# Design review: a minibinder against cytochrome c

The binder covered a surface of Burkholderiaceae cytochrome c where helices meet loops, presenting hydrophobic side chains, polar groups and exposed backbone.

Target sequence: MNALSRLVRTLRQHGLPILLLACGAASARAQTIDNARALQNYTLNCMGCHSPTGAGVAGKIPPLRHALGYFMHLPQGREFAVRVPGASNSALDDSELAEVVNWLLISYNREELPADFRPYTAEEVARLRRPALAEVAQRRAHLVEMLHRQGITDVKPSY

Starting binder: NEVLKLLKDLLKAAEKFKKGDDEEENVEKLKKAARDFFKQESEDEADEIVDQIELLYEGGKSRDIIVQFVLKSIGWFIIELEEANQ

A model of the two together, with the target as the first chain:
Amino acid sequence: MNALSRLVRTLRQHGLPILLLACGAASARAQTIDNARALQNYTLNCMGCHSPTGAGVAGKIPPLRHALGYFMHLPQGREFAVRVPGASNSALDDSELAEVVNWLLISYNREELPADFRPYTAEEVARLRRPALAEVAQRRAHLVEMLHRQGITDVKPSY
Amino acid sequence: NEVLKLLKDLLKAAEKFKKGDDEEENVEKLKKAARDFFKQESEDEADEIVDQIELLYEGGKSRDIIVQFVLKSIGWFIIELEEANQ
Repeated sequence: MNALSRLVRTLRQHGLPILLLACGAASARAQTIDNARALQNYTLNCMGCHSPTGAGVAGKIPPLRHALGYFMHLPQGREFAVRVPGASNSALDDSELAEVVNWLLISYNREELPADFRPYTAEEVARLRRPALAEVAQRRAHLVEMLHRQGITDVKPSY
Repeated sequence: NEVLKLLKDLLKAAEKFKKGDDEEENVEKLKKAARDFFKQESEDEADEIVDQIELLYEGGKSRDIIVQFVLKSIGWFIIELEEANQ
């Protein structure tokens, strides 16, 4: 019986399953956002329309702050966020776009996110990102209606 | 006027920081000038912009990107100021 087998047996006796240790390590890797790189990419690709704070422009540009996170309650909302032309057609690759969107969600939308929110991956962005949406305002309004039916009523259809 | 004075101070601090001399000292001067300028709109906004300058600097991003962030933030402040005066 080797030292590894004894260690595993000891950990199970004290209610410390090895799976929890592995989950902790995986979670740390999955949460790695380079915040400075994300802010640089936001500055270059998003800030010209959405302002330094993500507030947008009333009546013209929807806010990202305290708004985008509501859409994460719907699979269709996760698709929408990366298919808007500003995201879909940006020069960012799929990994960079995932990082900026995750940064926006965590930094500007922590209170609006679902408790079980899982960050985007490059693979999910690659699957969802294209083609760019043509009727963004209509799609957003439809998603807001769906959110309202789920009892999420703080998100406004207008901005 | 105070807005114009603070704007000139911020632009000077950004220009000096861009040159690269005394980088650690000049980024602190840039952050102070940014705080003084942007708090005219809101102290919370000023704090956020200063934190974002610090994030870029500590993250090893180029002086050009940091200055570009500051200039874009000034542009948004001016747009908002012009709309408030309509």

In the binder's third helix, Gln52, Leu55 and Leu56 gathered around target Leu39, while Glu48 formed a salt bridge with target Arg65. Its fourth helix placed Ile65, Phe69, Lys72 and Trp76 along the target from Gln40 to Val57.

All structures and binding changes were computed, and none was measured experimentally. Each variant was made from, and compared with, the template, meaning the best design so far.

## 1. Positions 55 and 65

Changing leucine 55 to tyrosine and isoleucine 65 to leucine was predicted to diminish binding greatly. Leu55 had rested against target Asn35, Ala36 and Leu39, and Ile65 against target Gln40 and Leu44. The variant could not be placed reliably, and either change of shape might have been responsible.

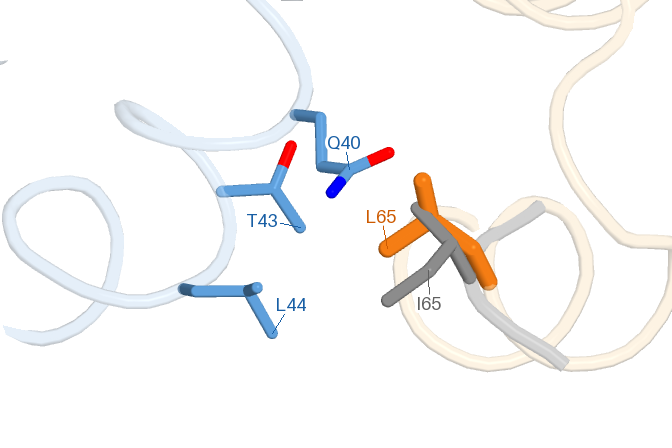
Isoleucine 65 to leucine near target Gln40 and Leu44, with the old side chain gray, the new orange and target residues blue. Here and below, any dashes link polar atoms that lie close in one sampled model; a bond that most other predictions lack is treated as absent in the text.

## 2. Position 61

Lysine 61 to arginine was predicted to boost binding and entered the template. This loop residue kept its contacts with target Ala36 and Arg37, adding packing and a hydrogen bond to target Gln40. Arginine's longer reach and broad hydrogen-bonding tip may have helped in this setting.

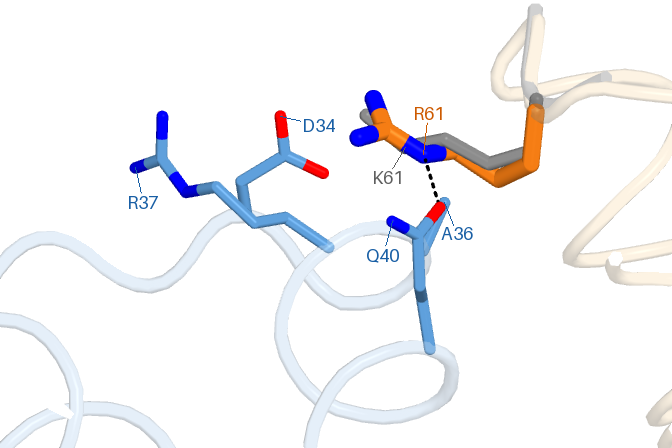
Lysine 61 to arginine beside target Ala36, Arg37 and Gln40.

## 3. Positions 52 and 59

With glutamine 52 to phenylalanine and glycine 59 to proline, the design was predicted to bind far worse. Phe52 met target Leu39, Trp103 and Tyr108, but gave up glutamine's hydrogen bonds to the target's Tyr108 and Pro52 backbone. Binder Arg61 also lost its bond to target Gln40, perhaps because proline distorted the nearby helix end.

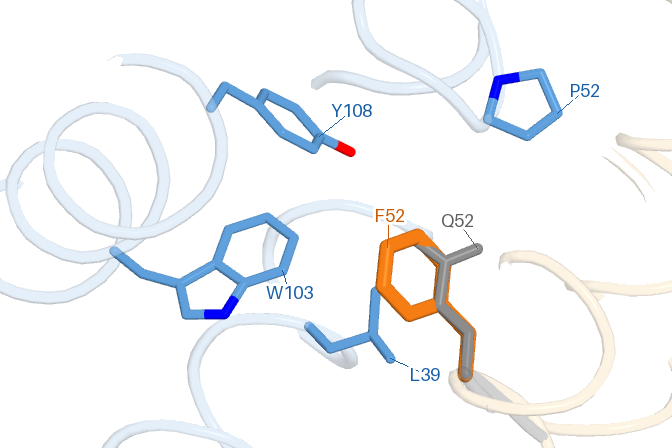
Glutamine 52 to phenylalanine among target Leu39, Trp103 and Tyr108.

## 4. Positions 52, 65 and 76

Glutamine 52 to tyrosine, isoleucine 65 to threonine and tryptophan 76 to glutamine made binding much less likely, by the model. No dependable complex emerged. Trp76 had spread across the target loop and hydrogen-bonded to its Met47 backbone, so removing that ring was one plausible cause.

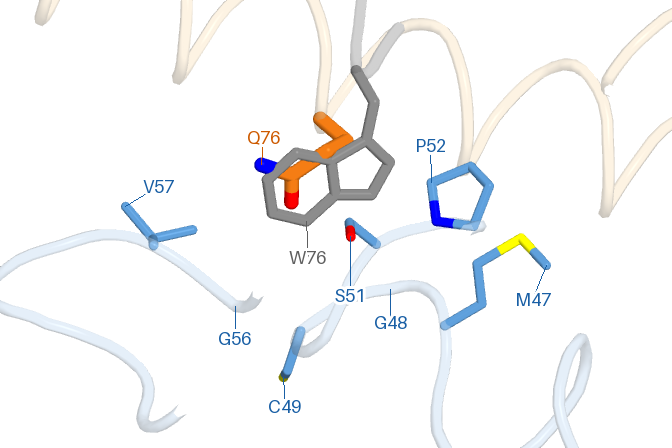
Tryptophan 76 to glutamine at target Met47, Cys49 and Pro52.

## 5. Position 73

Serine 73 to leucine sharply diminished predicted binding. Serine had only grazed target Met47 and Pro52. Leucine pressed against that proline, while binder Lys72 lost its hydrogen bond to the target's Thr43 backbone, suggesting that the added bulk shifted the fourth helix.

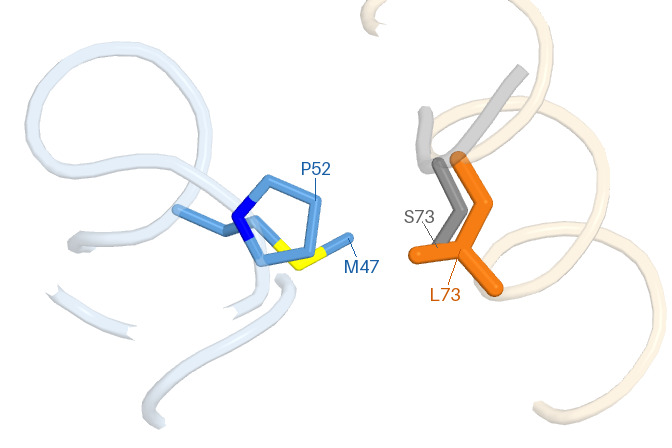
Serine 73 to leucine beside target Met47 and Pro52.

## 6. Positions 48, 52 and 61

A variant combining glutamate 48 to tyrosine, glutamine 52 to tryptophan and arginine 61 to tryptophan was predicted to bind much worse. Bulky aromatics replaced the polar partners of target Arg65, Tyr108 and Gln40. The binder's placement became uncertain, and the edits' effects could not be separated.

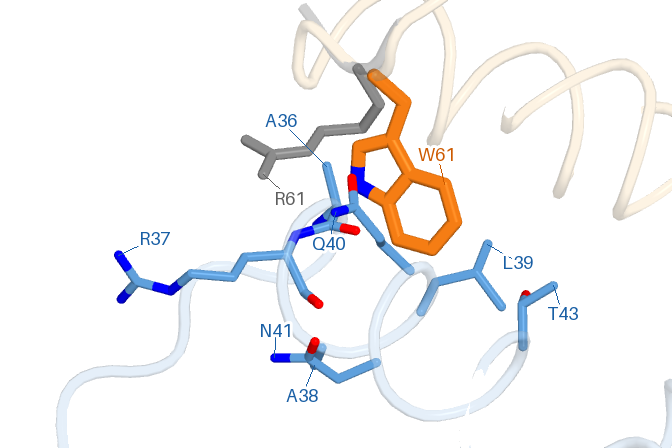
Arginine 61 to tryptophan, overlaid on the template's pose near target Arg37 and Gln40.

## 7. Positions 59, 61 and 65

Glycine 59 to methionine, arginine 61 to histidine and isoleucine 65 to serine left the design far less likely to bind, by the model. No trustworthy arrangement was found. Arg61 and Ile65 had both contacted target Gln40, which their shorter replacements may have covered poorly.

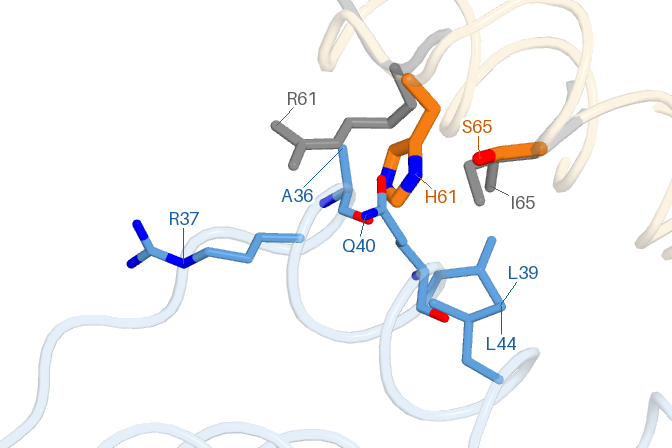
Arginine 61 to histidine and isoleucine 65 to serine, overlaid on the template's pose near target Gln40 and Leu44.

## 8. Positions 61 and 72

Arginine 61 to leucine with lysine 72 to glycine was predicted to diminish binding. Leu61 still touched target Ala36 and Gln40, but its side chain could not hydrogen-bond. Gly72 lost the bond to target Thr43 and most contact with Met47, and glycine may also have loosened the helix.

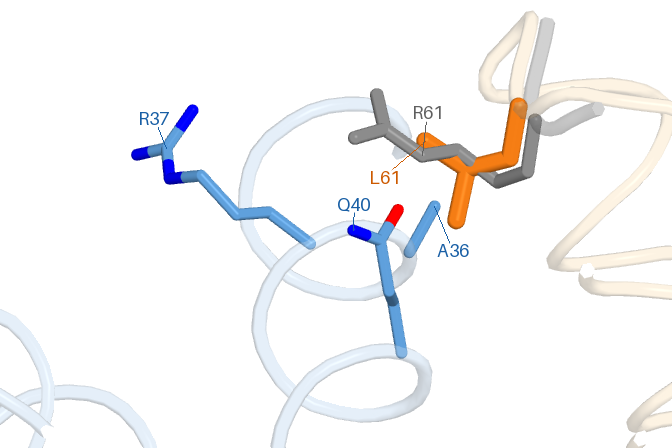
Arginine 61 to leucine beside target Ala36, Arg37 and Gln40.

## 9. Positions 52, 72 and 76

After glutamine 52 to tyrosine, lysine 72 to leucine and tryptophan 76 to tyrosine, predicted binding was worse. Tyr52 hydrogen-bonded to target Tyr108, and Tyr76 to the backbone of target Gly48 and Cys49. These apparently did not compensate for lost backbone bonds to target Thr43, Met47 and Pro52.

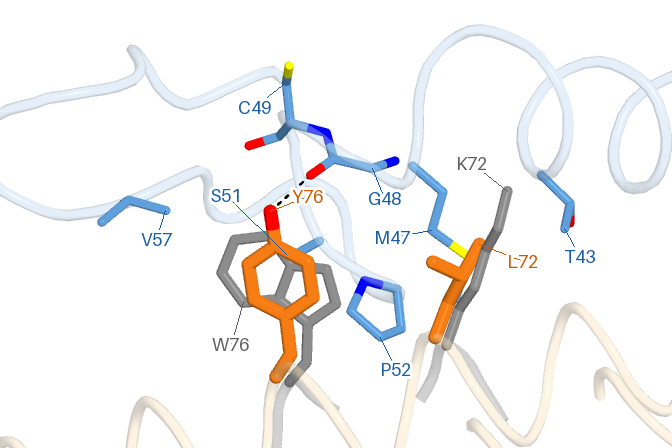
Tryptophan 76 to tyrosine and lysine 72 to leucine near target Thr43, Met47 and Gly48.

## 10. Positions 52, 59 and 83

Together, glutamine 52 to leucine, glycine 59 to threonine and glutamate 83 to alanine were predicted to boost binding, and all were carried forward. Leu52 gave up hydrogen bonds but offered target Leu39 a nonpolar partner. Thr59 settled against target Thr32 and Ala36, while Ala83 merely brushed target Val57. Binder Ile49 also reached target Pro52, and Phe69 reached target Leu39, which binder Leu55 left. Better overall packing may explain the gain, though no edit was isolated.

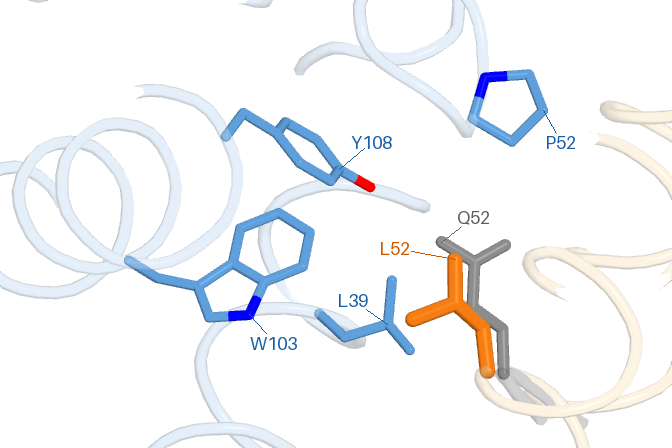
Glutamine 52 to leucine among target Leu39, Trp103 and Tyr108.

## 11. Positions 16 and 75

Lysine 16 to asparagine and glycine 75 to lysine made binding more likely, by the model, and this variant became the template. Position 16, in the first helix, had no lasting target contact before or after, and Lys75 only skimmed target Gly48. The contacts did not explain the gain, although replacing glycine might have steadied the fourth helix.

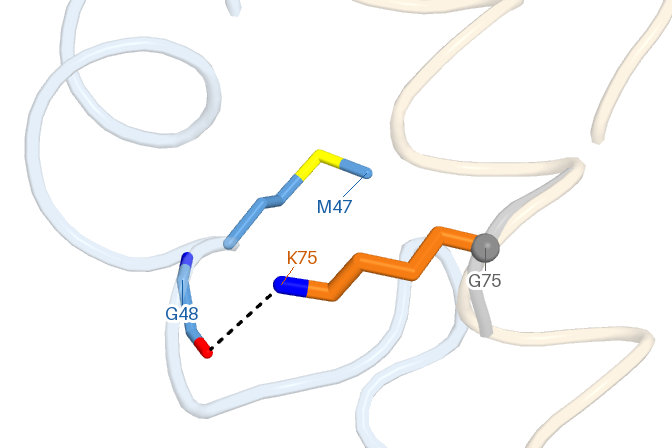
Glycine 75 to lysine near target Met47 and Gly48.

## 12. Positions 45, 59 and 61

Glutamate 45 to valine, threonine 59 to asparagine and arginine 61 to lysine left predicted binding about the same, so the template stood. Val45 lost a faint contact with target Thr53, and Asn59 and Lys61 retained only target Ala36. Gains elsewhere, including a hydrogen bond from binder Glu48 to target Tyr108, may have offset the losses.

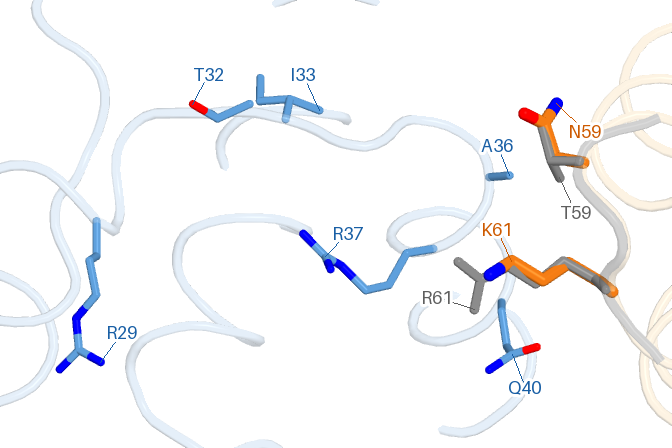
Arginine 61 to lysine and threonine 59 to asparagine near target Thr32, Ala36 and Gln40.

## 13. Positions 61 and 65

With arginine 61 to proline and isoleucine 65 to valine, the design was predicted to bind worse. Pro61 scarcely reached target Gln40, and the smaller Val65 no longer met target Leu44. Binder Ile49 and Ser73 also lost contact with target Pro52, suggesting a wider shift.

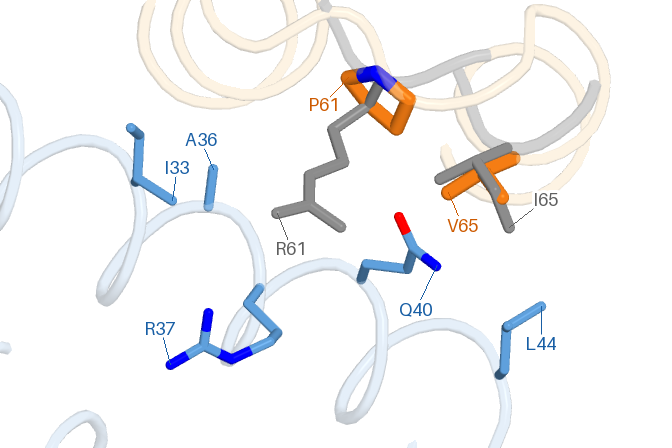
Arginine 61 to proline and isoleucine 65 to valine near target Gln40 and Leu44.

## 14. Position 69

Phenylalanine 69 to asparagine was predicted to diminish binding severely. The ring had bridged target Leu39, Thr43, Met47 and Pro52, and without it the binder had no reliable placement. A small polar side chain probably could not cover this largely hydrophobic patch.

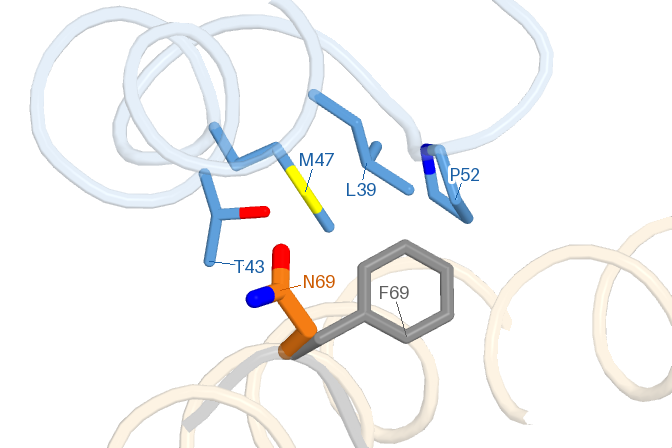
Phenylalanine 69 to asparagine, overlaid on the template's pose near target Leu39, Thr43, Met47 and Pro52.

## 15. Position 61

Arginine 61 to tyrosine made the design much less likely to bind, by the model. Tyrosine still lay against target Ala36, Arg37 and Gln40, but without the hydrogen bond. Lysine had also lacked that bond in variant 12, so the contacts did not fully explain so large a drop.

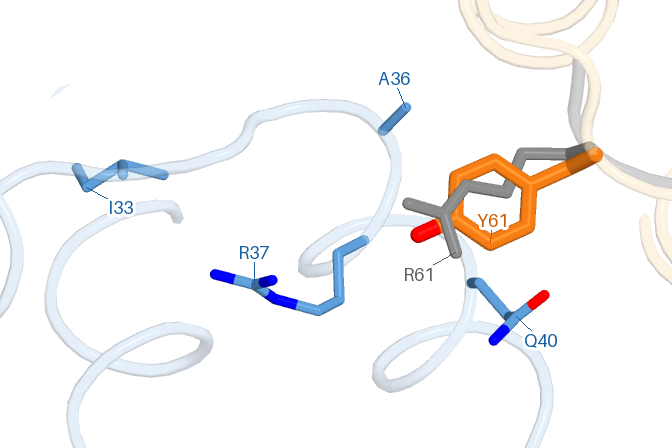
Arginine 61 to tyrosine beside target Ala36, Arg37 and Gln40.

## 16. Positions 61, 65 and 69

Combining arginine 61 to histidine, isoleucine 65 to serine and phenylalanine 69 to tyrosine gave far worse predicted binding. The complex was too uncertain to interpret. Tyrosine's hydroxyl may have suited the hydrophobic patch poorly, but the other edits had already accompanied a large loss in variant 7.

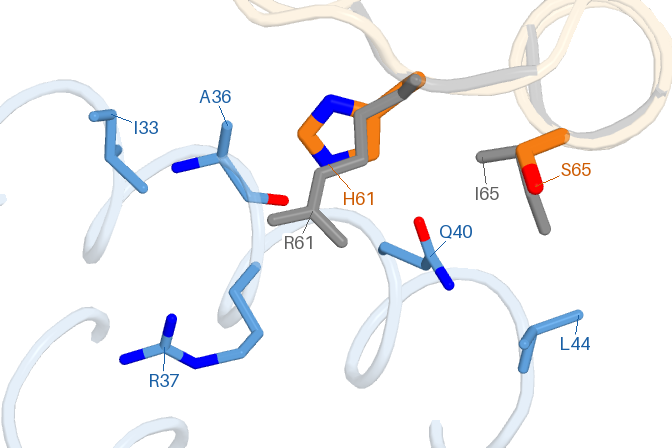
Arginine 61 to histidine and isoleucine 65 to serine, overlaid on the template's pose near target Arg37, Gln40 and Leu44.

## 17. Positions 52 and 73

Leucine 52 to isoleucine with serine 73 to asparagine was predicted to diminish binding greatly. The original residues had contacted target Leu39 and Pro52, respectively, and the variant yielded no credible placement. Isoleucine's branching near the backbone or, as suspected in variant 5, extra bulk at position 73 could have interfered.

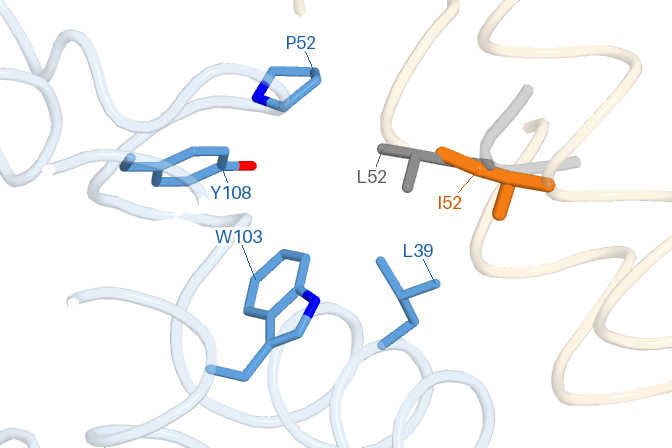
Leucine 52 to isoleucine among target Leu39, Trp103 and Tyr108.

## The resulting design and what the target favored

Variant 11 was the best overall, predicted to bind far better than the start. It carried lysine 16 to asparagine, glutamine 52 to leucine, glycine 59 to threonine, lysine 61 to arginine, glycine 75 to lysine and glutamate 83 to alanine.

Final binder: NEVLKLLKDLLKAAENFKKGDDEEENVEKLKKAARDFFKQESEDEADEIVDLIELLYETGRSRDIIVQFVLKSIKWFIIELEAANQ

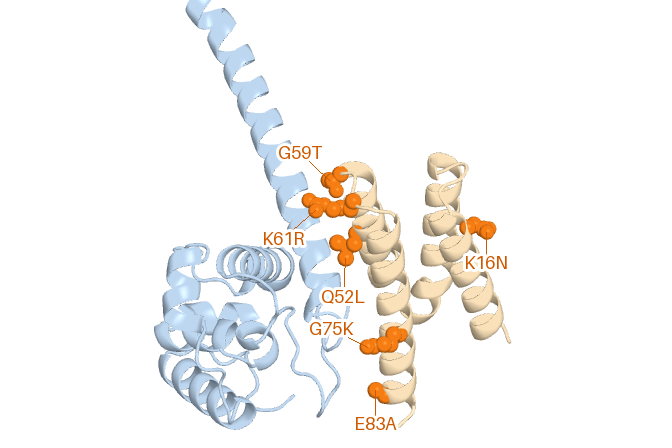
The final complex, with the target pale blue, the binder pale orange and side chains that differ from the start as orange spheres.

The predictions favored a hydrophobic center, most clearly Phe69 between target Leu39 and Met47. Around it, aliphatic Leu52, Leu55, Leu56 and Ile65 lined the target helix, and the broad Trp76 ring covered the target loop. They also favored polar anchors: Glu48 for target Arg65, Arg61 for target Gln40, and Lys72 and Trp76 for exposed target backbone. Small side chains suited positions 59 and 73. Only positions 61, 69 and 73 were edited alone, so the other preferences were less certain.

The predictions argued against a small polar residue at 69, bulk at 73 and aromatics at 61. More tentatively, they disfavored proline at 59 or 61 and smaller side chains at 65, 72 or 76.